The site on this target, a MarR-family DNA-binding transcriptional regulator, poses a mixed chemical problem. Oily phenylalanine and methionine side chains lie beside a cluster of arginines and lysines, with aspartates at one end, so a binder has to handle grease and both kinds of charge at once.

The target: MNNNALSDTLFDLMHAYRMAMRSELKAKQLGLNSMHVKCLTYIASQEHCTANDIVSHLCRDKAQIARLIKEMVEKQWLRKAAHPKDKRSQLLTLTDQGQQLATLIQQTRTRVQARMRQNLTEAQLASFDAIATTITANLRADNHQE

The starting design, a 71-residue minibinder: SQRNLLYEFLLINLPASASADDVFDAVYDVEEENGNDSGIYTEDELRKIKKKVFGDEAEEPFQRFLQLLRQ

Co-folded model of the target and the binder:
């Protein structure tokens, strides 16, 4: 800890989590990049999803999202459907292949979270969560004091 | 570590429209593409990561970052 600032600890934890997700998911073999994973997960969680919803959620420019959507449609992960309440919009829905990928991503997340919990009690996990919440609040309070 | 210096560089220079997730995604995707699990990056890898996060912007801060790594 003395040679590692708190920021180093956070970066190392986040990196380890992402590497575990990638290893368990076998993303390279499936042709998935991080944007695919985020997009599939988001669409699977929404009853009605448009391209603008994805732009807002992923915080990327519209042209980048349009290219991502086009690629995912070409891969047969997504399809476009008519929006039932807005003729100017098209809904993006998962194909059977896209849903299988989204389910696999969620199952992988569950397995990785189980690995993260190994050798930890519920009390330790609650304490970690409380500590992380406090650190987050401390950082937000400093921004507001400017 | 070089990876943590890279994260700091990317986060400090991050456009207002981007998020920390974009930084982690860019590093993660380039590491996977190249099979890099060392956390030490070639200049080609660093340029790919920079392009994913900034596109063509931030070239001058990026060059200063490269100079710092060469020291």
């Amino acid at each position: 800890m003395n040679n590692n600032a708190l920021s180093d600890t956070l970066f190392d934890l986040m990196h380890a989590y992402r590497m575990a997700m990638r290893s368990e998911l076998k993303a390279k073999q499936l042709g998935l990049n991080s944007m695919h994973v985020k997009c599939l997960t988001y669409i699977a969680s929404q009853e009605h999803c448009t391209a603008n919803d994805i732009v807002s959620h992923l915080c990327r420019d519209k042209a980048q999202i349009a290219r991502l959507i086009k690629e995912m449609v070409e891969k047969q992960w997504l399809r476009k459907a008519a929006h039932p309440k807005d003729k100017r919009s098209q809904l993006l829905t998962l194909t059977d292949q896209g849903q299988q990928l989204a389910t696999l991503i969620q199952q992988t997340r569950t397995r990785v979270q189980a690995r993260m919990r190994q050798n930890l009690t519920e009390a330790q996990l609650a304490s970690f969560d409380a500590i992380a919440t406090t650190i987050t609040a401390n950082l937000r309070a400093d921004n507001h004091q400017e | 570590s070089q990876r943590n210096l890279l994260y700091e560089f990317l986060l400090i220079n991050l456009p207002a429209s981007a998020s920390a997730d974009d930084v982690f995604d860019a590093v993660y995707d380039v590491e996977e593409e190249n099979g890099n699990d060392s956390g030490i990056y070639t200049e080609d890898e660093l340029r790919k990561i920079k392009k994913k996060v900034f596109g063509d912007e931030a070239e001058e801060p990026f060059q200063r970052f490269l100079q710092l790594l060469r020291q």

At the start, the binder's first helix lies against the target's F11 and H15. Its second helix sets F24 and Y28 against the target's surface and presents acidic side chains to the target's R18, R22, K38 and R60. Each trial edits the parent, meaning the best design so far. All structures and binding outcomes here are predictions, with no experimental measurements behind them.

## Trial 1: D22V/D29N

Carrying D22V/D29N, the design is predicted to be a weaker binder than the parent. The binder's D22 forms a salt bridge with the target's R60, while D29 pairs with the target's R22 and hydrogen-bonds to its S34. Both edits remove a negative charge facing an arginine, a plausible cost. The variant has no reliable pose, and neither edit can be blamed alone.

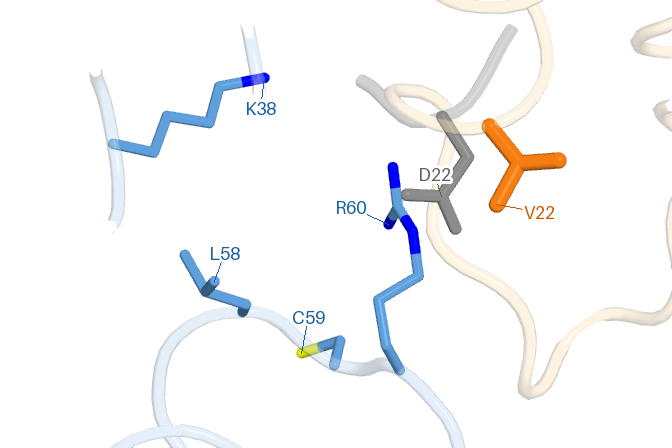
D22V near the target's K38, L58, C59 and R60, with the old side chain gray, the new one orange and target residues blue. Only one of the repeated predictions is pictured each time, with dashes for its possible hydrogen bonds; only those that persist from model to model count as bonds in the text.

## Trial 2: E32G

Introducing E32G is predicted to leave binding about intact. The glutamate pairs with the target's R22 and leans against its K28, and glycine hardly reaches either. The binder's D29 also loses its bridge to R22, but neighboring E31 picks one up, which may compensate.

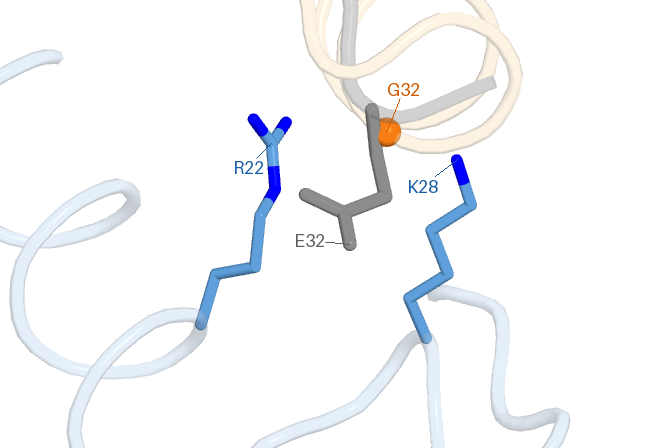
E32G with the target's R22 and K28.

## Trial 3: Y7Q

Modelling Y7Q suggests essentially unchanged binding. Glutamine keeps the tyrosine's contact with the target's F11 but drops its hydrogen bond to H15. That bond, and the aromatic ring, appear dispensable in this parent.

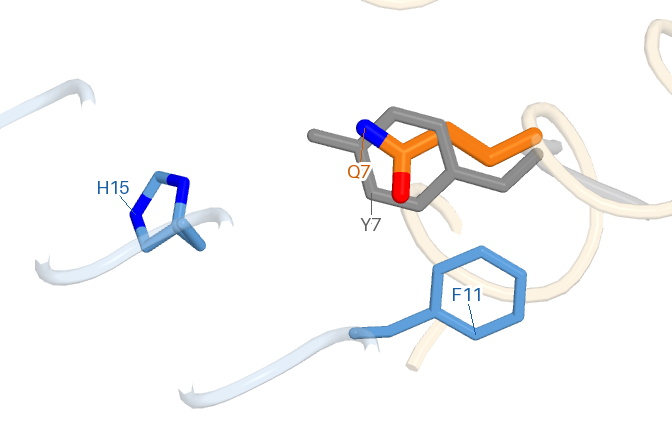
Y7Q with the target's F11 and H15.

## Trial 4: D29L/E32D

Under D29L/E32D, predicted affinity moves downward. Both original side chains pair with the target's R22. Leucine can replace neither D29's charge nor its hydrogen bonds to the target's S34, and aspartate shortens the reach of position 32. Since even glycine is tolerated at 32, suspicion falls on D29L, though there is no dependable pose to check.

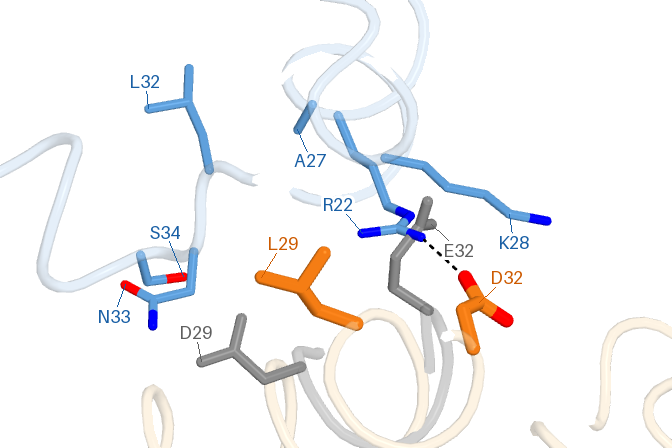
D29L/E32D near the target's R22, K28, N33 and S34.

## Trial 5: E32L

With E32L, the binder is expected to hold the target about as strongly as the parent does. Leucine trades the salt bridge for nonpolar contact with the target's R22 and K28, whose side chains have long hydrocarbon stems. The binder's D37 takes over from D29 in pairing with R22, again suggesting that nearby acids can cover for one another.

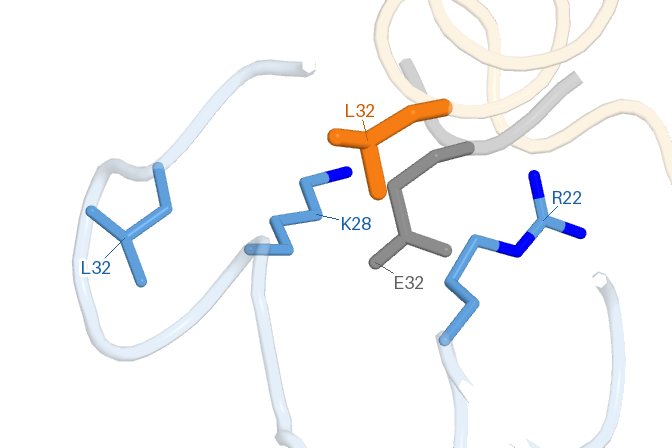
E32L with the target's R22, K28 and L32.

## Trial 6: Y28S

Carrying Y28S, the design is modelled as a stronger binder, and it becomes the parent. Tyrosine lies across the target's R18, M19 and R22, with hydrogen bonds to the R18 backbone and to R22. Serine only touches R22, and the binder's D25 loses its bridge to the target's K38. These losses do not explain the gain. Perhaps the bulky ring fits less comfortably than its contacts imply.

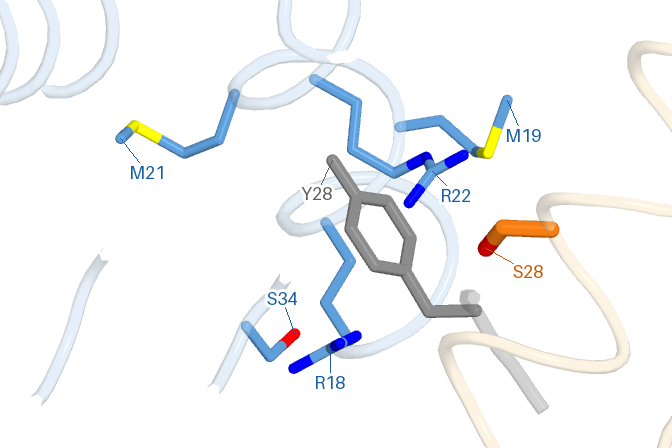
Y28S with the target's R18, M19, R22 and S34.

## Trial 7: F24L

Introducing F24L is expected to lower binding. Leucine touches the same target residues as phenylalanine, M14 and R18, so the contacts offer no clear cause. A flat aromatic ring may cover the methionine and arginine better than a smaller, branched side chain can.

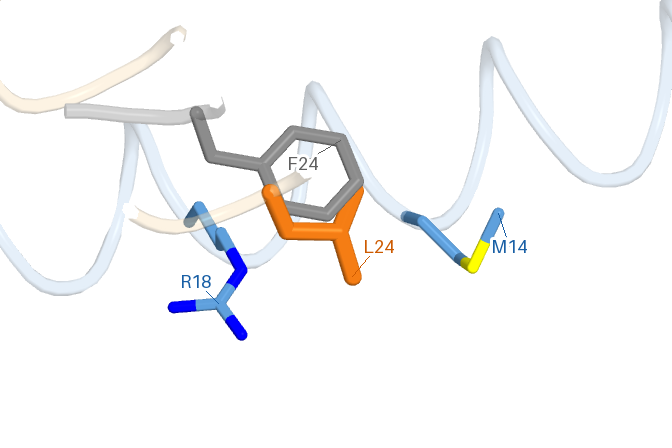
F24L with the target's M14 and R18.

## Trial 8: R3L

Modelling R3L suggests poorer binding. The binder's arginine both rests against the target's H15 and hydrogen-bonds to it. Leucine is shorter and has no polar tip, which may matter here, but the model cannot place this variant with confidence.

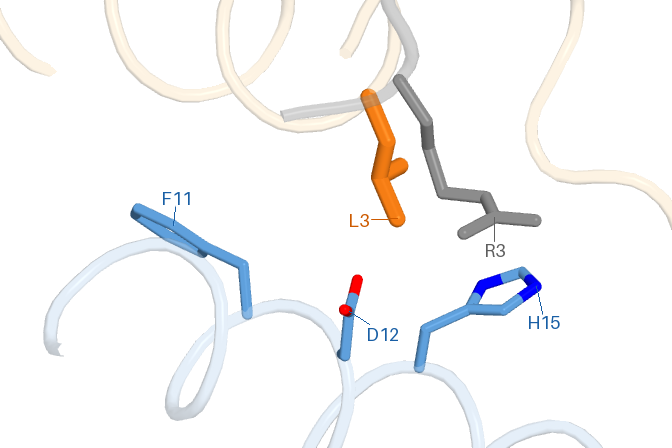
R3L near the target's F11, D12 and H15.

## Trial 9: Y7V

Under Y7V, computed affinity falls. Valine still touches the target's F11 and loses the hydrogen bond to H15. Glutamine lost that bond harmlessly in the earlier parent, so a likelier explanation is valine's short reach or its β-branched shape, which suits helices poorly.

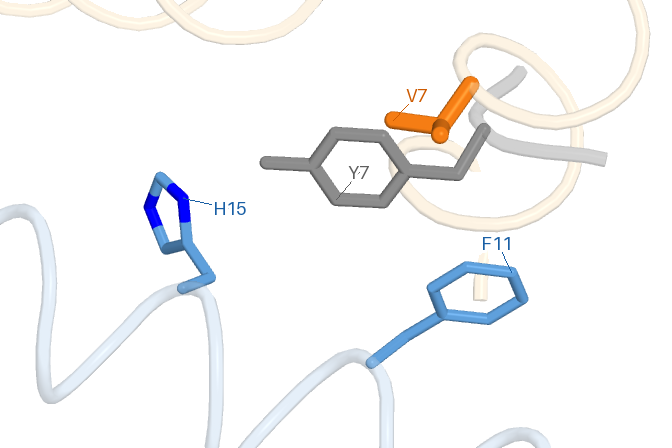
Y7V with the target's F11 and H15.

## Trial 10: R3H/F24W

Edited by R3H/F24W, the binder is predicted to bind less strongly. Histidine stays against the target's H15 without arginine's hydrogen bond. Tryptophan touches the target's F11 and M14, whereas phenylalanine meets M14 and R18. The pose shifts, and the binder's N4 and Y7 lose hydrogen bonds to the target's D12 and H15. The larger ring may be displacing the binder, but either edit could be responsible.

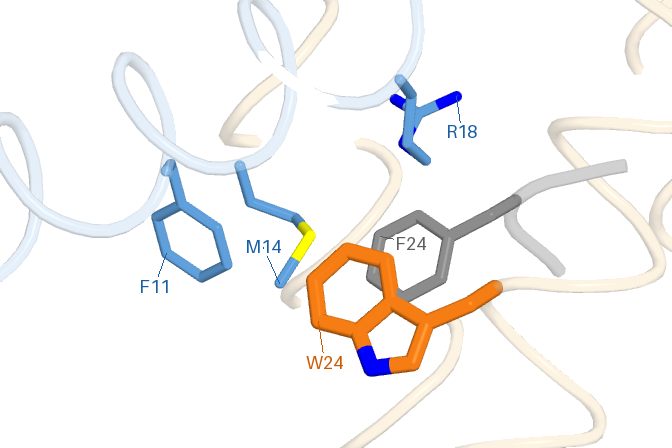
F24W with the target's F11, M14 and R18.

## Trial 11: N4S/D21E

Carrying N4S/D21E, the design is predicted to be a weaker binder than the parent. The binder's N4 hydrogen-bonds to the target's D8 and D12 and touches F11, all of which serine scarcely reaches. D21 bridges the target's R18 and K38, but the longer glutamate keeps only K38, in a shifted pose. Both edits conserve the chemistry while changing length, so reach may matter at either position.

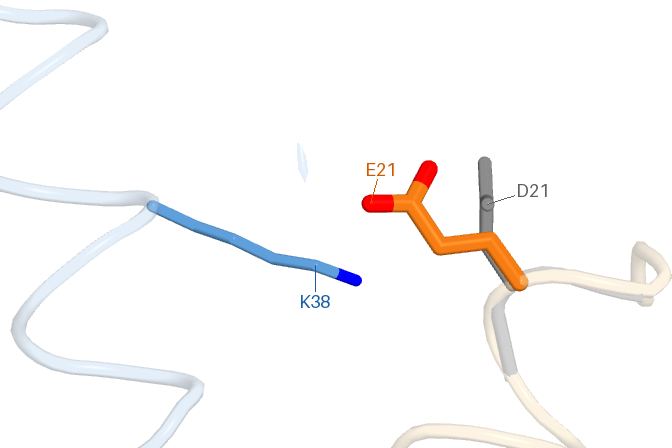
D21E with the target's K38, the old binder laid onto the new pose.

## Trial 12: E8Y/L11K

Introducing E8Y/L11K is predicted to lower binding sharply. The binder's E8 and L11 both touch the target's F11, with E8 also near the like-charged D8 of the target. Tyrosine removes that repulsion but adds bulk, while lysine puts a charge where leucine met an aromatic ring. Spoiling this oily contact is a plausible cause, although no trustworthy pose emerges and the edits are not tested separately.

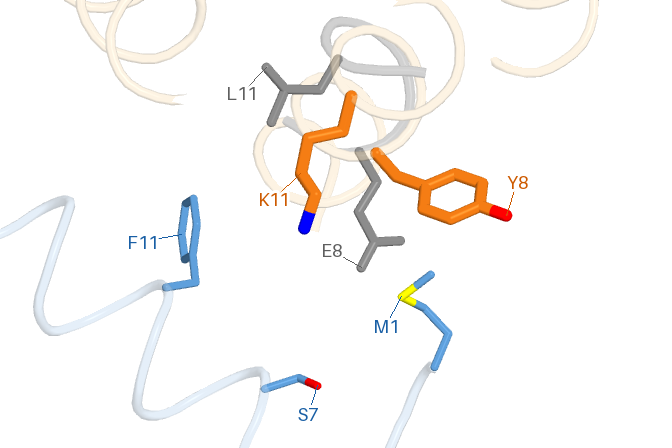
E8Y/L11K near the target's M1, S7 and F11.

## Trial 13: S28E/A58K

Modelling S28E/A58K suggests much better binding, and both edits pass into the new parent. Where serine only touched the target's R22, glutamate lies along R18, M19 and R22 and forms salt bridges with both arginines. Position 58, in a binder loop, makes no lasting target contact before or after. The glutamate is thus the likelier source of the gain, though no trial isolates it. Meanwhile, the binder's Y7 gains contact with the target's M14, and R3, N4 and Y7 each give up a hydrogen bond.

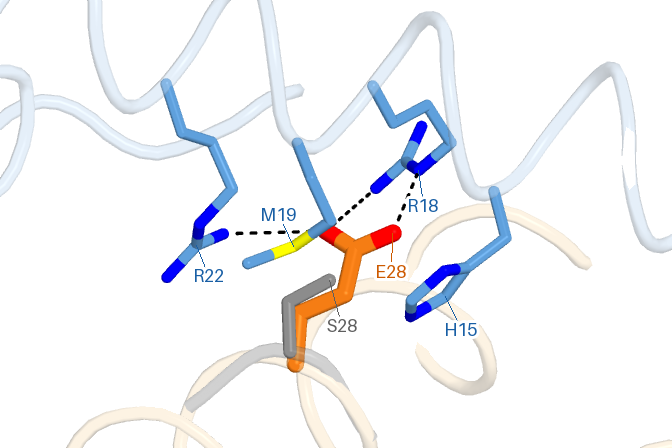
S28E with the target's H15, R18, M19 and R22.

## Trial 14: E32R

Under E32R, predicted affinity drops steeply. In this parent, E32 touches the target's M19 and pairs with its R22. Arginine instead brings a positive charge close to R22. Glycine and leucine were tolerated in an earlier parent, so repulsion is a better guess than the missing salt bridge alone.

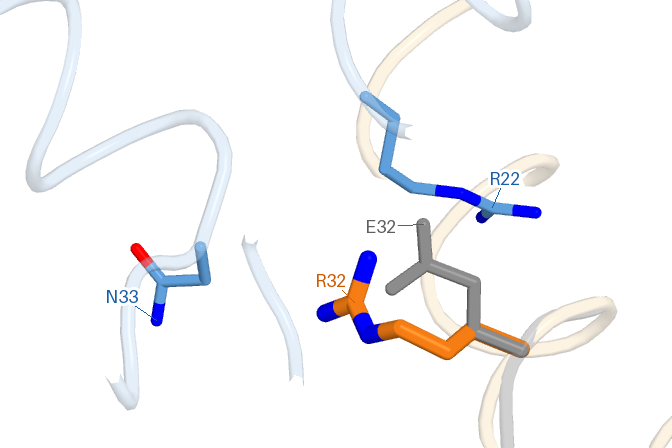
E32R with the target's R22 and N33, the old binder laid onto the new pose.

## Trial 15: L66M

With L66M, the binder is expected to bind more strongly, and the edit is kept. Position 66 sits in the binder's fourth helix, where neither leucine nor methionine makes steady contact with the target. The interface does not explain this result, and an effect on the binder's own packing is only a possibility.

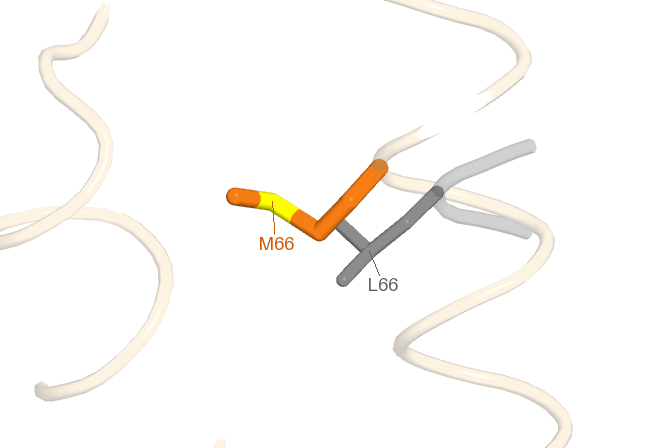
L66M, with no target residue close enough to be drawn.

## Trial 16: E31D

Carrying E31D, the design is modelled as a weaker binder than the parent. Both acids hydrogen-bond to the target's H15, and the binder's R3 and Y7 even gain interactions with that histidine. The contacts leave the decline unexplained, though aspartate is shorter and generally less favorable in a helix.

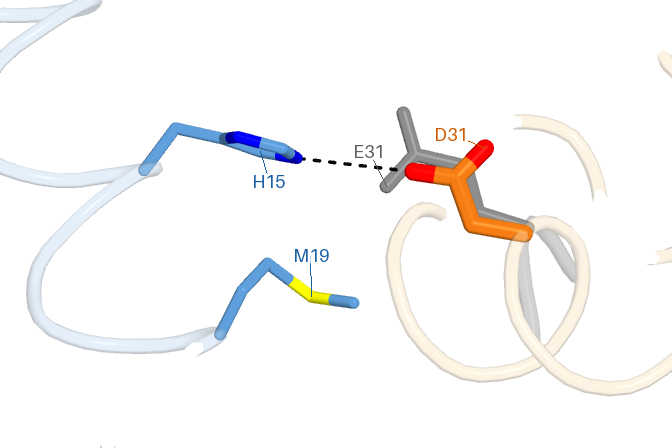
E31D with the target's H15 and M19.

## What the predictions favor

The best design is the one from trial 15, which differs from the start by Y28E/A58K/L66M. It is predicted to bind far better than the starting design, with a confidently modelled interface.

Its sequence: SQRNLLYEFLLINLPASASADDVFDAVEDVEEENGNDSGIYTEDELRKIKKKVFGDEKEEPFQRFMQLLRQ

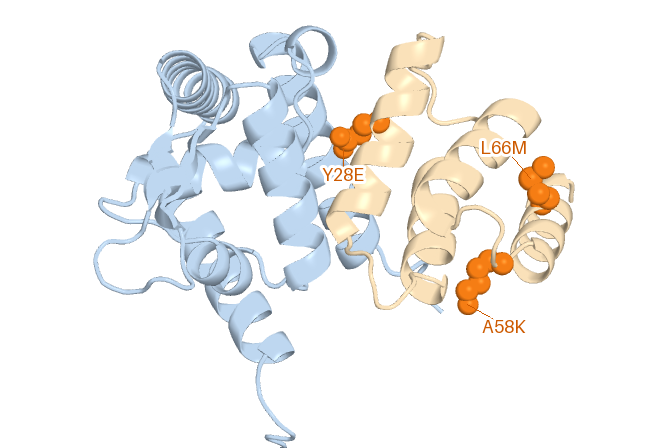
The final complex, with the target pale blue, the binder pale orange and side chains that differ from the start as orange spheres.

The predictions favor an acidic second helix facing the target's basic cluster. Glutamate at binder position 28 reaches the target's R18 and R22 together. Around it, the binder's D21 pairs with R18 and K38, D22 with R60, D25 with R18, and D29 with R22. Position 32 can be acidic or neutral, but arginine is strongly disfavored. At position 31, glutamate is preferred to aspartate.

The target's oily patch appears to want a close fit. That means phenylalanine at binder position 24 against the target's M14 and R18, and leucine at 11 with a long side chain at 7 against the target's F11. Beside them, the models favor keeping the binder's R3 against the target's H15 and N4 within reach of its D8 and D12.

The changes to avoid are positive charge facing the target's R22 and a smaller side chain at binder position 24 or valine at 7. On the less certain evidence of paired edits, the same goes for stripping the acids from 22 and 29, lengthening D21, shortening N4, enlarging F24 or putting lysine at 11.